The surface covered by this antibody Fv lay on TusB, a sulfurtransferase complex subunit from Candidatus Lokiarchaeota. It comprised an acidic helix, the neighbouring strands and loops, and the target's amino terminus.

Target sequence: MQEKKKIVYLYGFSHTNDAKFDILFEIIQEHSQLNIDMIIIFLHDGVIGTSKRTLTTEKLRNLLNLPISVYALIPDIKARGMDPKTLNDKVKGIGYDQLVDVLVESEKIVSWM

Starting Fv: VH: QVQLVQSGGGLVKPGGSLRLSCAASGFTFSRSRMSWIRQAPGKGLEWVSDITAIRGTTEYADFVKGRLTISRDNVKNSMYLHMNSLRVEDTAVYYCARRLLGYFVWGQGTLVTVSA VL: EIVMTQSPGTLSLSPGETATLSCRASQMDYPNAVAWYQQRRGQAPRLLIYGDSNRATDTPDRFRGSGSGTDFILTISRLEPEDFAVYYCQYDDDGLSTFGQGTKLEIK

Folding the sequences together gives this model.
């Protein structure tokens, strides 16, 4: 058995941009019905709202309940004065070396930044 | 299914050389970061070396000190550990591993015994 | 430079009991980065838990991982004979990987 194909979305917009987030959510939902591993990486302003100390939007909460991997770039969290220790439990914090490893392993990279 | 099949171990005298091999299947080897991890008899796990997929950048534990060299052949889907100037304390089971985000997937291990 | 310290070194229990294995990191820069492995005698390590609390595909639900700050726990409920093995924790840093020294779970 071959491993599932991996598709990575780099998402760098604030979660208040509802139109882009809605499209992302629909794409993820459709791919969850296929034999594809979906990975979301929050970076740039996309890290805003990944803290468990802020209200998690309903859309983000619904995304995190899907069978996908969700990552946030720790350097971008720190650059915005956020505390990595407060990262949502369903979001894995990653560094630059780990980011490169994920991108290299992916069949497709889609950048929404 | 992911498989890592190892070979090339054995008994060598101190100062000797060996090449360990790891054949990969069930995943895209050419896109994967790979590692060697060892375990001396009755002891714990000890990371030895990494090699990245794209640039083939290598990292080594301090105890290696230029005696062990990791390499990969993406055409043959294989990884190697070139072991030189072996010492008795290098006696261990050597595991090849695929390094994923946050964990390893392990081969079956290959015993290297360095004894006079 | 991160050190992973496991306790106890050896834990002696009977089948049916609950095992609690501890792992402490000297520091943590990357949250949700701890993995747990089981190693049976003569075998390679097997992934049980990743990301502090996520069970690997074939891990029975009697294995639970948890953690707070720098302190991490593997709980094994309703111990079965095959669970008596050595357990390692591992911290995955950006570019670094560090193993604890192991906890041997042996039958009383």

All structures and outcomes here were predicted, and none was measured. Binder residues carry H: or L: for the heavy or light chain, target residues have no prefix, and numbering runs sequentially along each chain. Each round was compared with the parent sequence, the best design up to that point.

In round 1, when H:Arg33Ile was introduced, predicted binding was greatly weakened. This CDR-H1 arginine had formed a salt bridge with Asp101 on the acidic helix. Isoleucine still lay against Asp101 but could not pair with its charge, and H:Ser32 and H:Arg98 lost their bonds to Glu105. A new bridge from H:Arg99 to Asp101 apparently did not compensate.

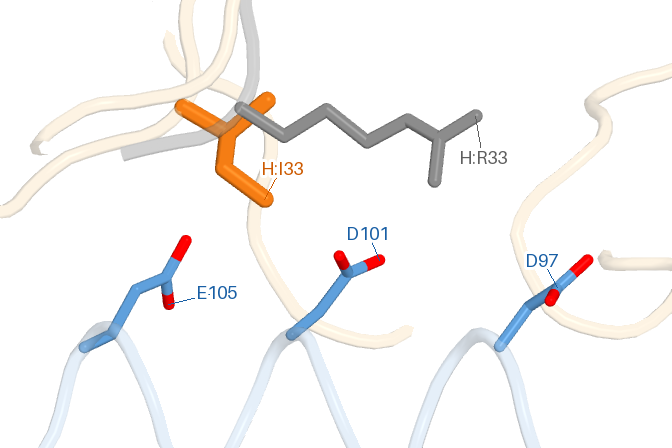
H:Arg33Ile is shown near Asp97, Asp101 and Glu105, with the old side chain gray, the new one orange and target residues blue. In every panel, a dashed line is a polar contact in that particular model; the description keeps to bonds found in a majority of the models.

What H:Ile54Pro + L:Asn32Ser did to predicted binding in round 2 was strengthen it, and both substitutions were carried forward. Proline in CDR-H2 preserved the nonpolar contact with Val104. In CDR-L1, serine gave up asparagine's hydrogen bond to the Val91 backbone, while L:Tyr30 gained packing against Pro84 and Gly93, and L:Pro31 gained a backbone bond to Gly93. Neither substitution could be credited alone.

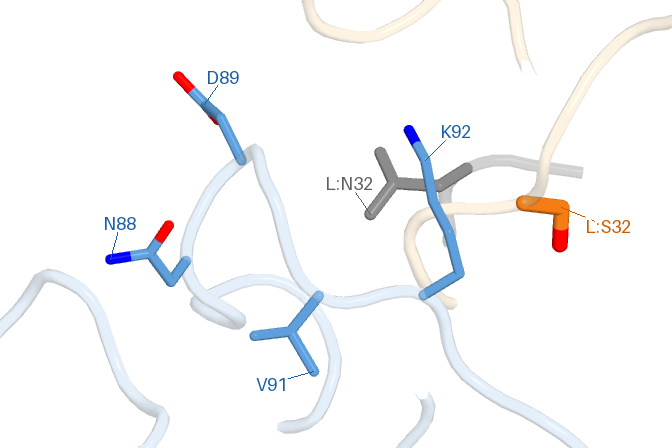
L:Asn32Ser is shown beside Asn88, Asp89, Val91 and Lys92.

Once L:Asp94Gln was made in round 3, binding was expected to stay level with the parent sequence, which was retained. The CDR-L3 aspartate had hydrogen-bonded to the backbone of Asp97 and Gln98, but sat near the negative charge of Asp97. Glutamine only grazed Gln98. Lost bonds and relieved repulsion may have roughly cancelled.

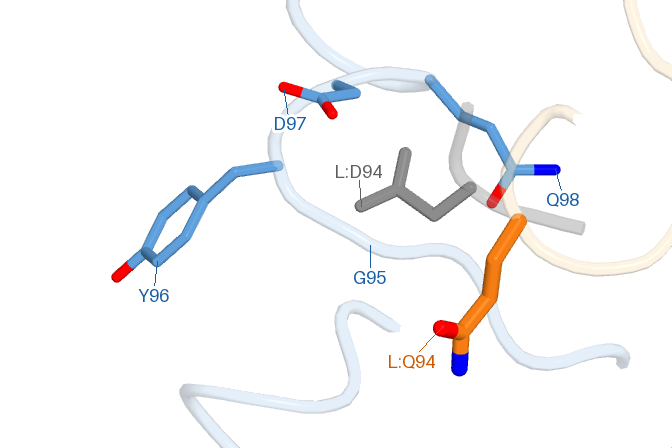
L:Asp94Gln is shown with Gly95, Tyr96, Asp97 and Gln98.

With H:Leu101Gln + L:Tyr30Glu + L:Asp94Asn in round 4, the Fv was predicted to bind far less avidly. It could not be placed reliably, so the new contacts were unknown. The CDR-H3 leucine had rested against Tyr71, Gln98 and Val102, and the CDR-L1 tyrosine against Ile74, Pro84 and Gly93. Putting polar or charged groups on these largely nonpolar patches was a plausible cause, although no substitution was isolated.

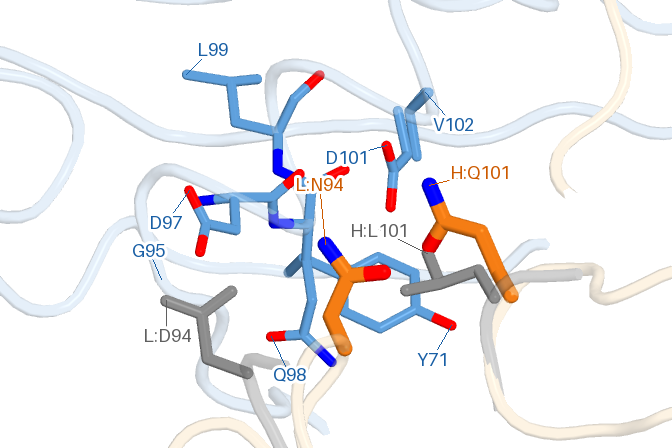
H:Leu101Gln and L:Asp94Asn are laid onto the earlier pose, near Tyr71, Asp97, Gln98 and Val102.

In round 5, when H:Gly26Ile + L:Ser32Asn + L:Asp94Gln was introduced, computed binding improved, and the variant became the parent sequence. In a shifted pose, H:Ile26 in CDR-H1 made a backbone-to-backbone bond with Glu3. The restored L:Asn32 bonded to the backbone of Asp89 and Val91, a task suited to its amide, and its own backbone bonded to Lys92. L:Gln94 settled against Ile74 and Gly95, while H:Pro54 left Val104. Since L:Asp94Gln alone had been neutral, the gain probably required at least one of its companions.

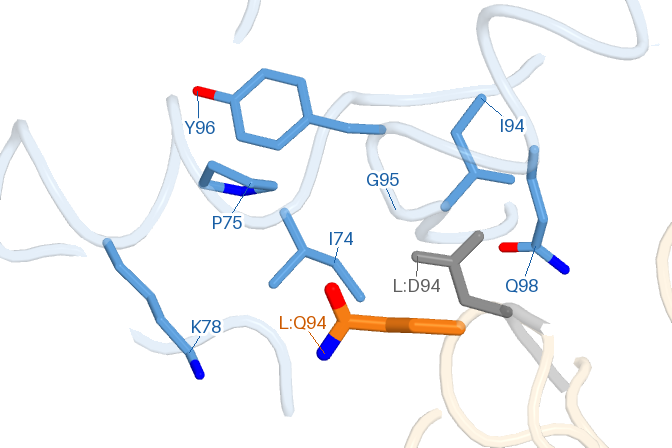
L:Asp94Gln is shown among Ile74, Pro75, Lys78, Gly95 and Gln98.

The predicted effect of H:Arg33Leu + H:Arg98Tyr + H:Leu101Ile in round 6 was to weaken binding sharply. No dependable pose emerged. H:Arg33 had paired with Asp101, and H:Arg98 in CDR-H3 with Glu3 and Glu105, so removing both positive charges was the likeliest explanation. The effect of isoleucine beside Tyr71 and Val102 could not be separated.

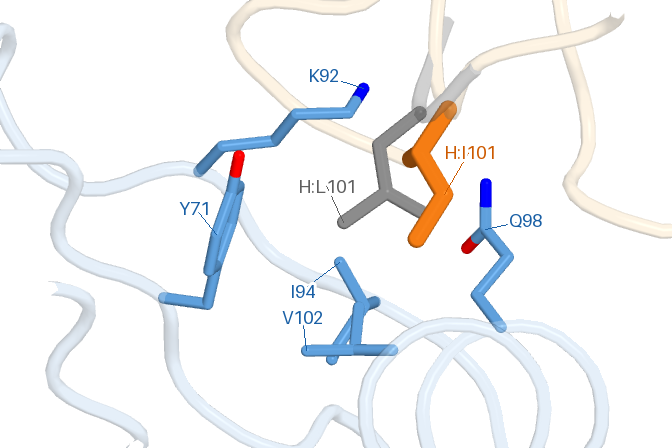
H:Leu101Ile is laid onto the earlier pose, beside Tyr71, Lys92, Ile94 and Val102.

Once H:Gly102Pro + L:Pro31Ile + L:Asn32Phe was made in round 7, binding was expected to fall steeply. Phenylalanine lay against Gly93, Ile94 and Gln98, but its ring could not replace asparagine's hydrogen bonds. L:Ile31 lost proline's hold on Lys85 and Leu87, H:Pro102 in CDR-H3 found no lasting partner, and a salt bridge from L:Asp92 to Lys92 disappeared. The new packing seemed a poor exchange for these losses.

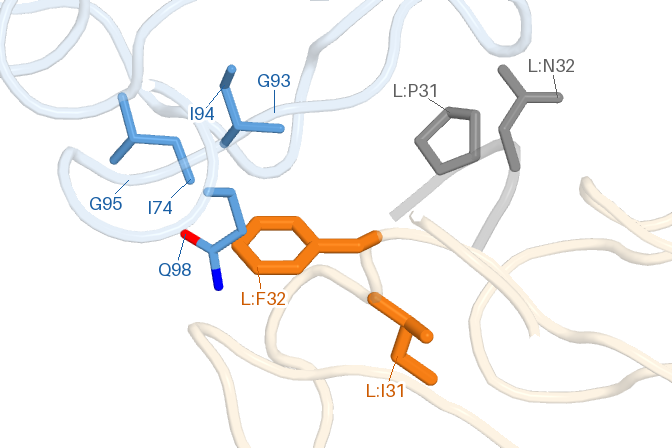
L:Asn32Phe and L:Pro31Ile are shown near Ile74, Gly93, Ile94 and Gln98, with the old binder laid onto the new pose.

With H:Leu101Val in round 8, the Fv was predicted to bind more avidly, and valine joined the parent sequence. Leucine had touched Tyr71 and Val102, whereas valine touched Tyr71 and Lys92. The shorter, beta-branched side chain may have fitted better between the aromatic ring and the lysine's hydrocarbon stem, although this small change in contacts did not clearly explain the gain.

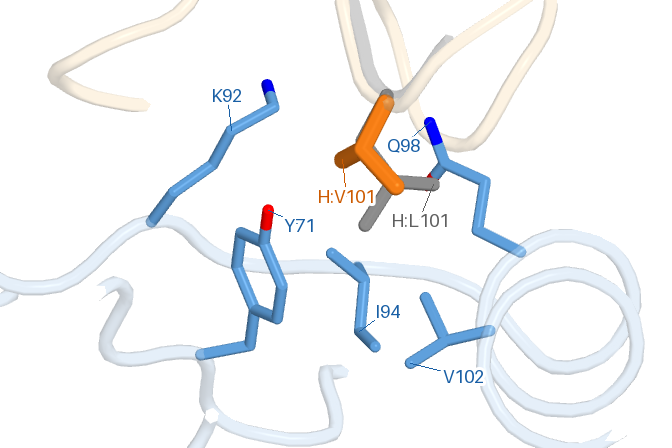
H:Leu101Val is shown with Tyr71, Lys92, Ile94, Gln98 and Val102.

In round 9, when L:Asn32Ser + L:Gln94Asp was introduced, modelled binding weakened. Serine stayed against Lys92 but lost the bonds to Asp89, Val91 and Lys92. Aspartate regained backbone bonds around Asp97, along with the nearby like charge. Because aspartate and glutamine had been comparable in round 3, losing asparagine was the more likely cost, though the parent sequence had since changed.

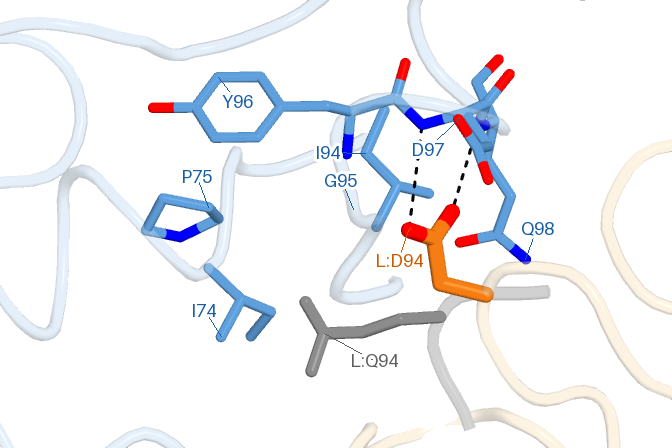
L:Gln94Asp is shown near Ile74, Gly95, Tyr96, Asp97 and Gln98.

What L:Gly95Leu did to predicted binding in round 10 was weaken it severely. This CDR-L3 glycine had only brushed Gln98. With leucine the pose moved, the new side chain reached Ile23 and Trp112 outside the original site, and CDR-L1 lost contacts with Pro84 and Lys92. Glycine probably mattered for its small size or backbone freedom, which a residue can contribute with little direct contact.

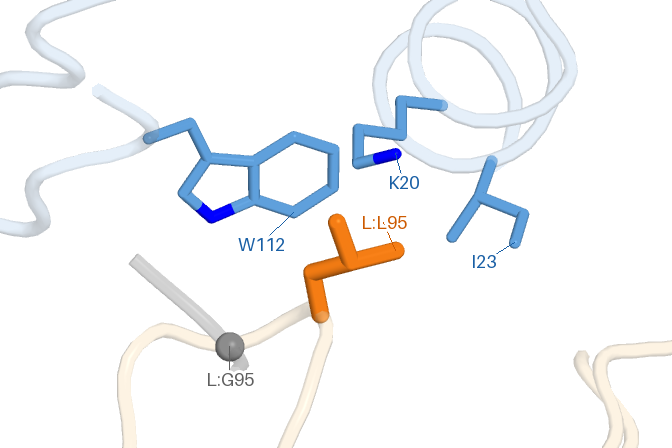
L:Gly95Leu is shown near Lys20, Ile23 and Trp112, with the old binder laid onto the new pose.

Once H:Arg31Lys + L:Asp29Glu + L:Asp92Glu was made in round 11, binding was expected to remain about level, and the parent sequence stood. Each substitution conserved charge. Lysine in CDR-H1 still lay against Val104 and Glu105, though without arginine's bonds to the target backbone. L:Glu29 remained at the fringe near Lys85, and L:Glu92 in CDR-L3 kept both the Lys92 salt bridge and the Gln98 hydrogen bond.

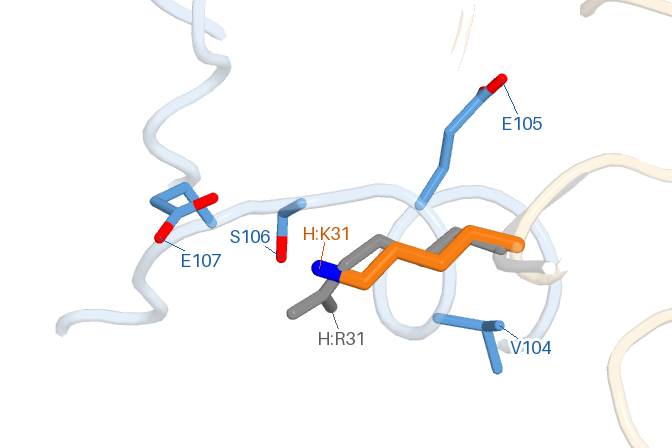
H:Arg31Lys is shown beside Val104, Glu105, Ser106 and Glu107.

With H:Arg98Glu + L:Asp92Tyr in round 12, the Fv was predicted to bind much less avidly, and its placement became uncertain. Judged from the parent's pose, glutamate would have faced the acidic Glu3 and Glu105, while tyrosine removed the charge that paired with Lys92. Either disruption, or both, could have been responsible.

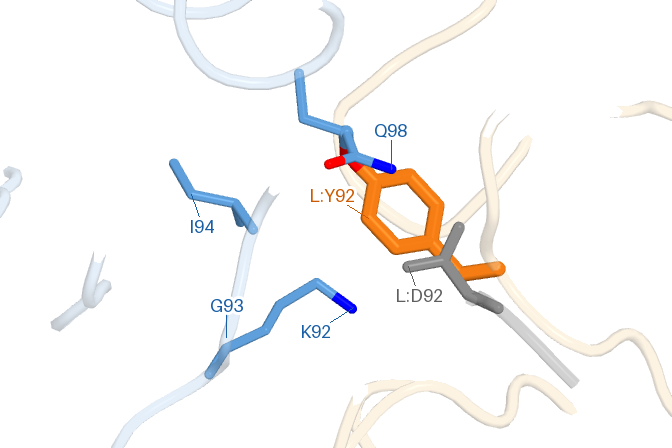
L:Asp92Tyr is shown with Lys92, Gly93, Ile94 and Gln98.

In round 13, when H:Phe27Ser + L:Gly95Leu was introduced, computed binding was greatly weakened. H:Phe27 had scarcely reached Glu3, and serine made no stable contact, but neighbouring H:Ile26 lost its Glu3 bond, suggesting that the ring had supported CDR-H1. L:Leu95 this time lay against Asp97. That substitution had already been damaging alone, so serine's share was unclear.

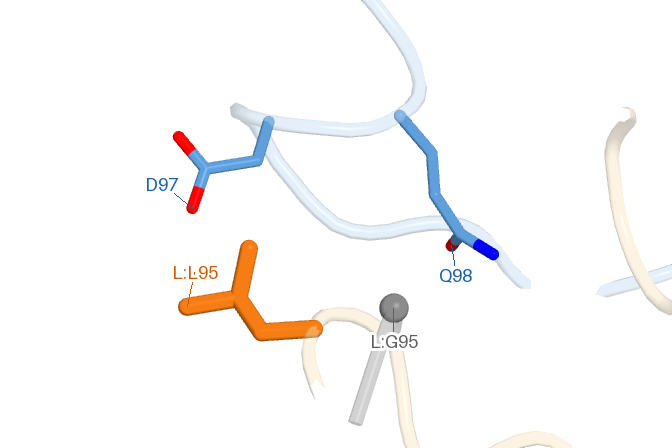
L:Gly95Leu is shown next to Asp97 and Gln98.

The predicted effect of H:Ile26Thr + L:Asn32Leu + L:Gln94Gly in round 14 was to weaken binding markedly. Threonine lost the backbone bond to Glu3, glycine gave up the packing against Ile74 and Gly95, and L:Asp92 lost its links to Lys92 and Gln98. Leucine, similar to asparagine in size but lacking its amide, held no steady contact. As in round 7, this was consistent with a need for hydrogen bonding there.

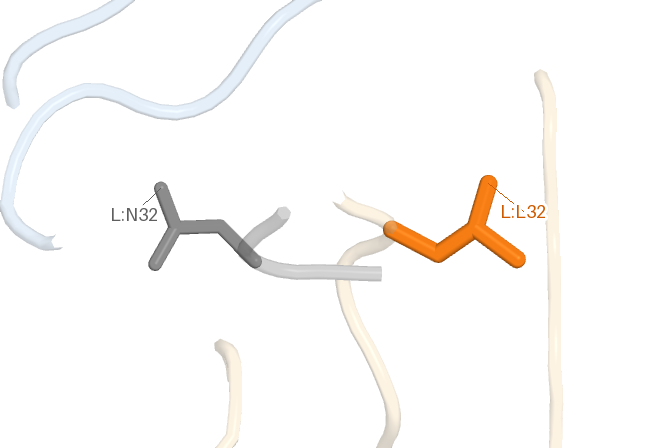
L:Asn32Leu is shown with the old binder laid onto the new pose and no target residue near enough to draw.

Once H:Arg31Glu + H:Ser32Ile + H:Gly102Ala was made in round 15, binding was expected to decrease relative to the parent sequence. Glutamate still touched Val104 but lost arginine's hydrogen bonds and brought negative charge toward the acidic helix. Isoleucine could not keep serine's bond to Glu105, and the H:Ile26 bond to Glu3 also went. Alanine's added contact with Lys92 apparently did not offset these losses.

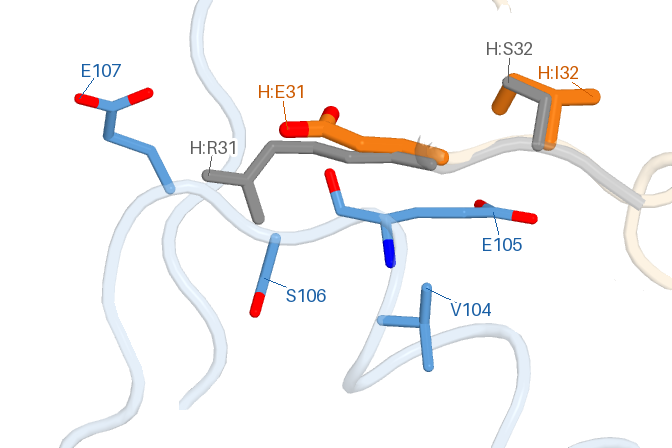
H:Arg31Glu and H:Ser32Ile are shown with Val104, Glu105, Ser106 and Glu107.

The best design overall came from round 8 and was predicted to bind far better than the start, in a confidently modelled pose. It carried H:Gly26Ile + H:Ile54Pro + H:Leu101Val + L:Asp94Gln, with L:Asn32 restored.

Final Fv: VH: QVQLVQSGGGLVKPGGSLRLSCAASIFTFSRSRMSWIRQAPGKGLEWVSDITAPRGTTEYADFVKGRLTISRDNVKNSMYLHMNSLRVEDTAVYYCARRLVGYFVWGQGTLVTVSA VL: EIVMTQSPGTLSLSPGETATLSCRASQMDYPNAVAWYQQRRGQAPRLLIYGDSNRATDTPDRFRGSGSGTDFILTISRLEPEDFAVYYCQYDDQGLSTFGQGTKLEIK

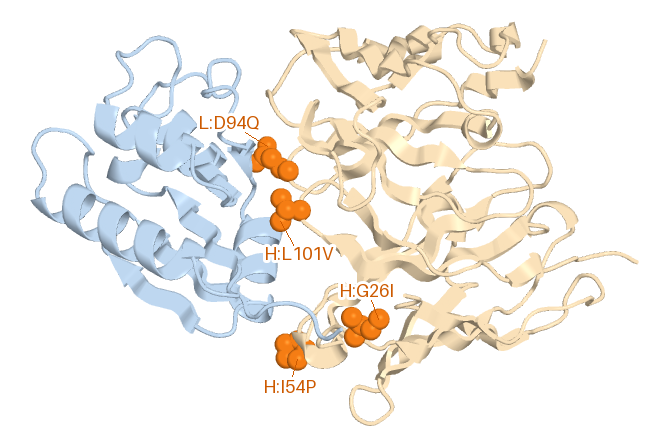
The whole final complex is shown with the target pale blue, the binder pale orange and side chains that differ from the start as orange spheres.

Against this target, the predictions favored positive charge facing the acidic residues: H:Arg33 at Asp101, H:Arg98 at Glu3 and Glu105, and arginine or lysine at H:31, with H:Ser32 bonding to Glu105. They favored a compact hydrophobic residue at H:101 against Tyr71, and the rings of L:Tyr30 and L:Pro31 over Ile74, Pro84 and Leu87. Around Lys92 they preferred asparagine at L:32 to bond with the target backbone and an acid of either length at L:92, while glutamine at L:94 offered packing without a like charge beside Asp97. They disfavored removing or reversing the paired charges, making the nonpolar contacts polar, placing hydrophobic residues at L:32, and replacing L:Gly95 with bulky leucine. The preferences at H:33, H:101 and L:95 rested on single substitutions, whereas the others were inferred mostly from combinations and were less certain.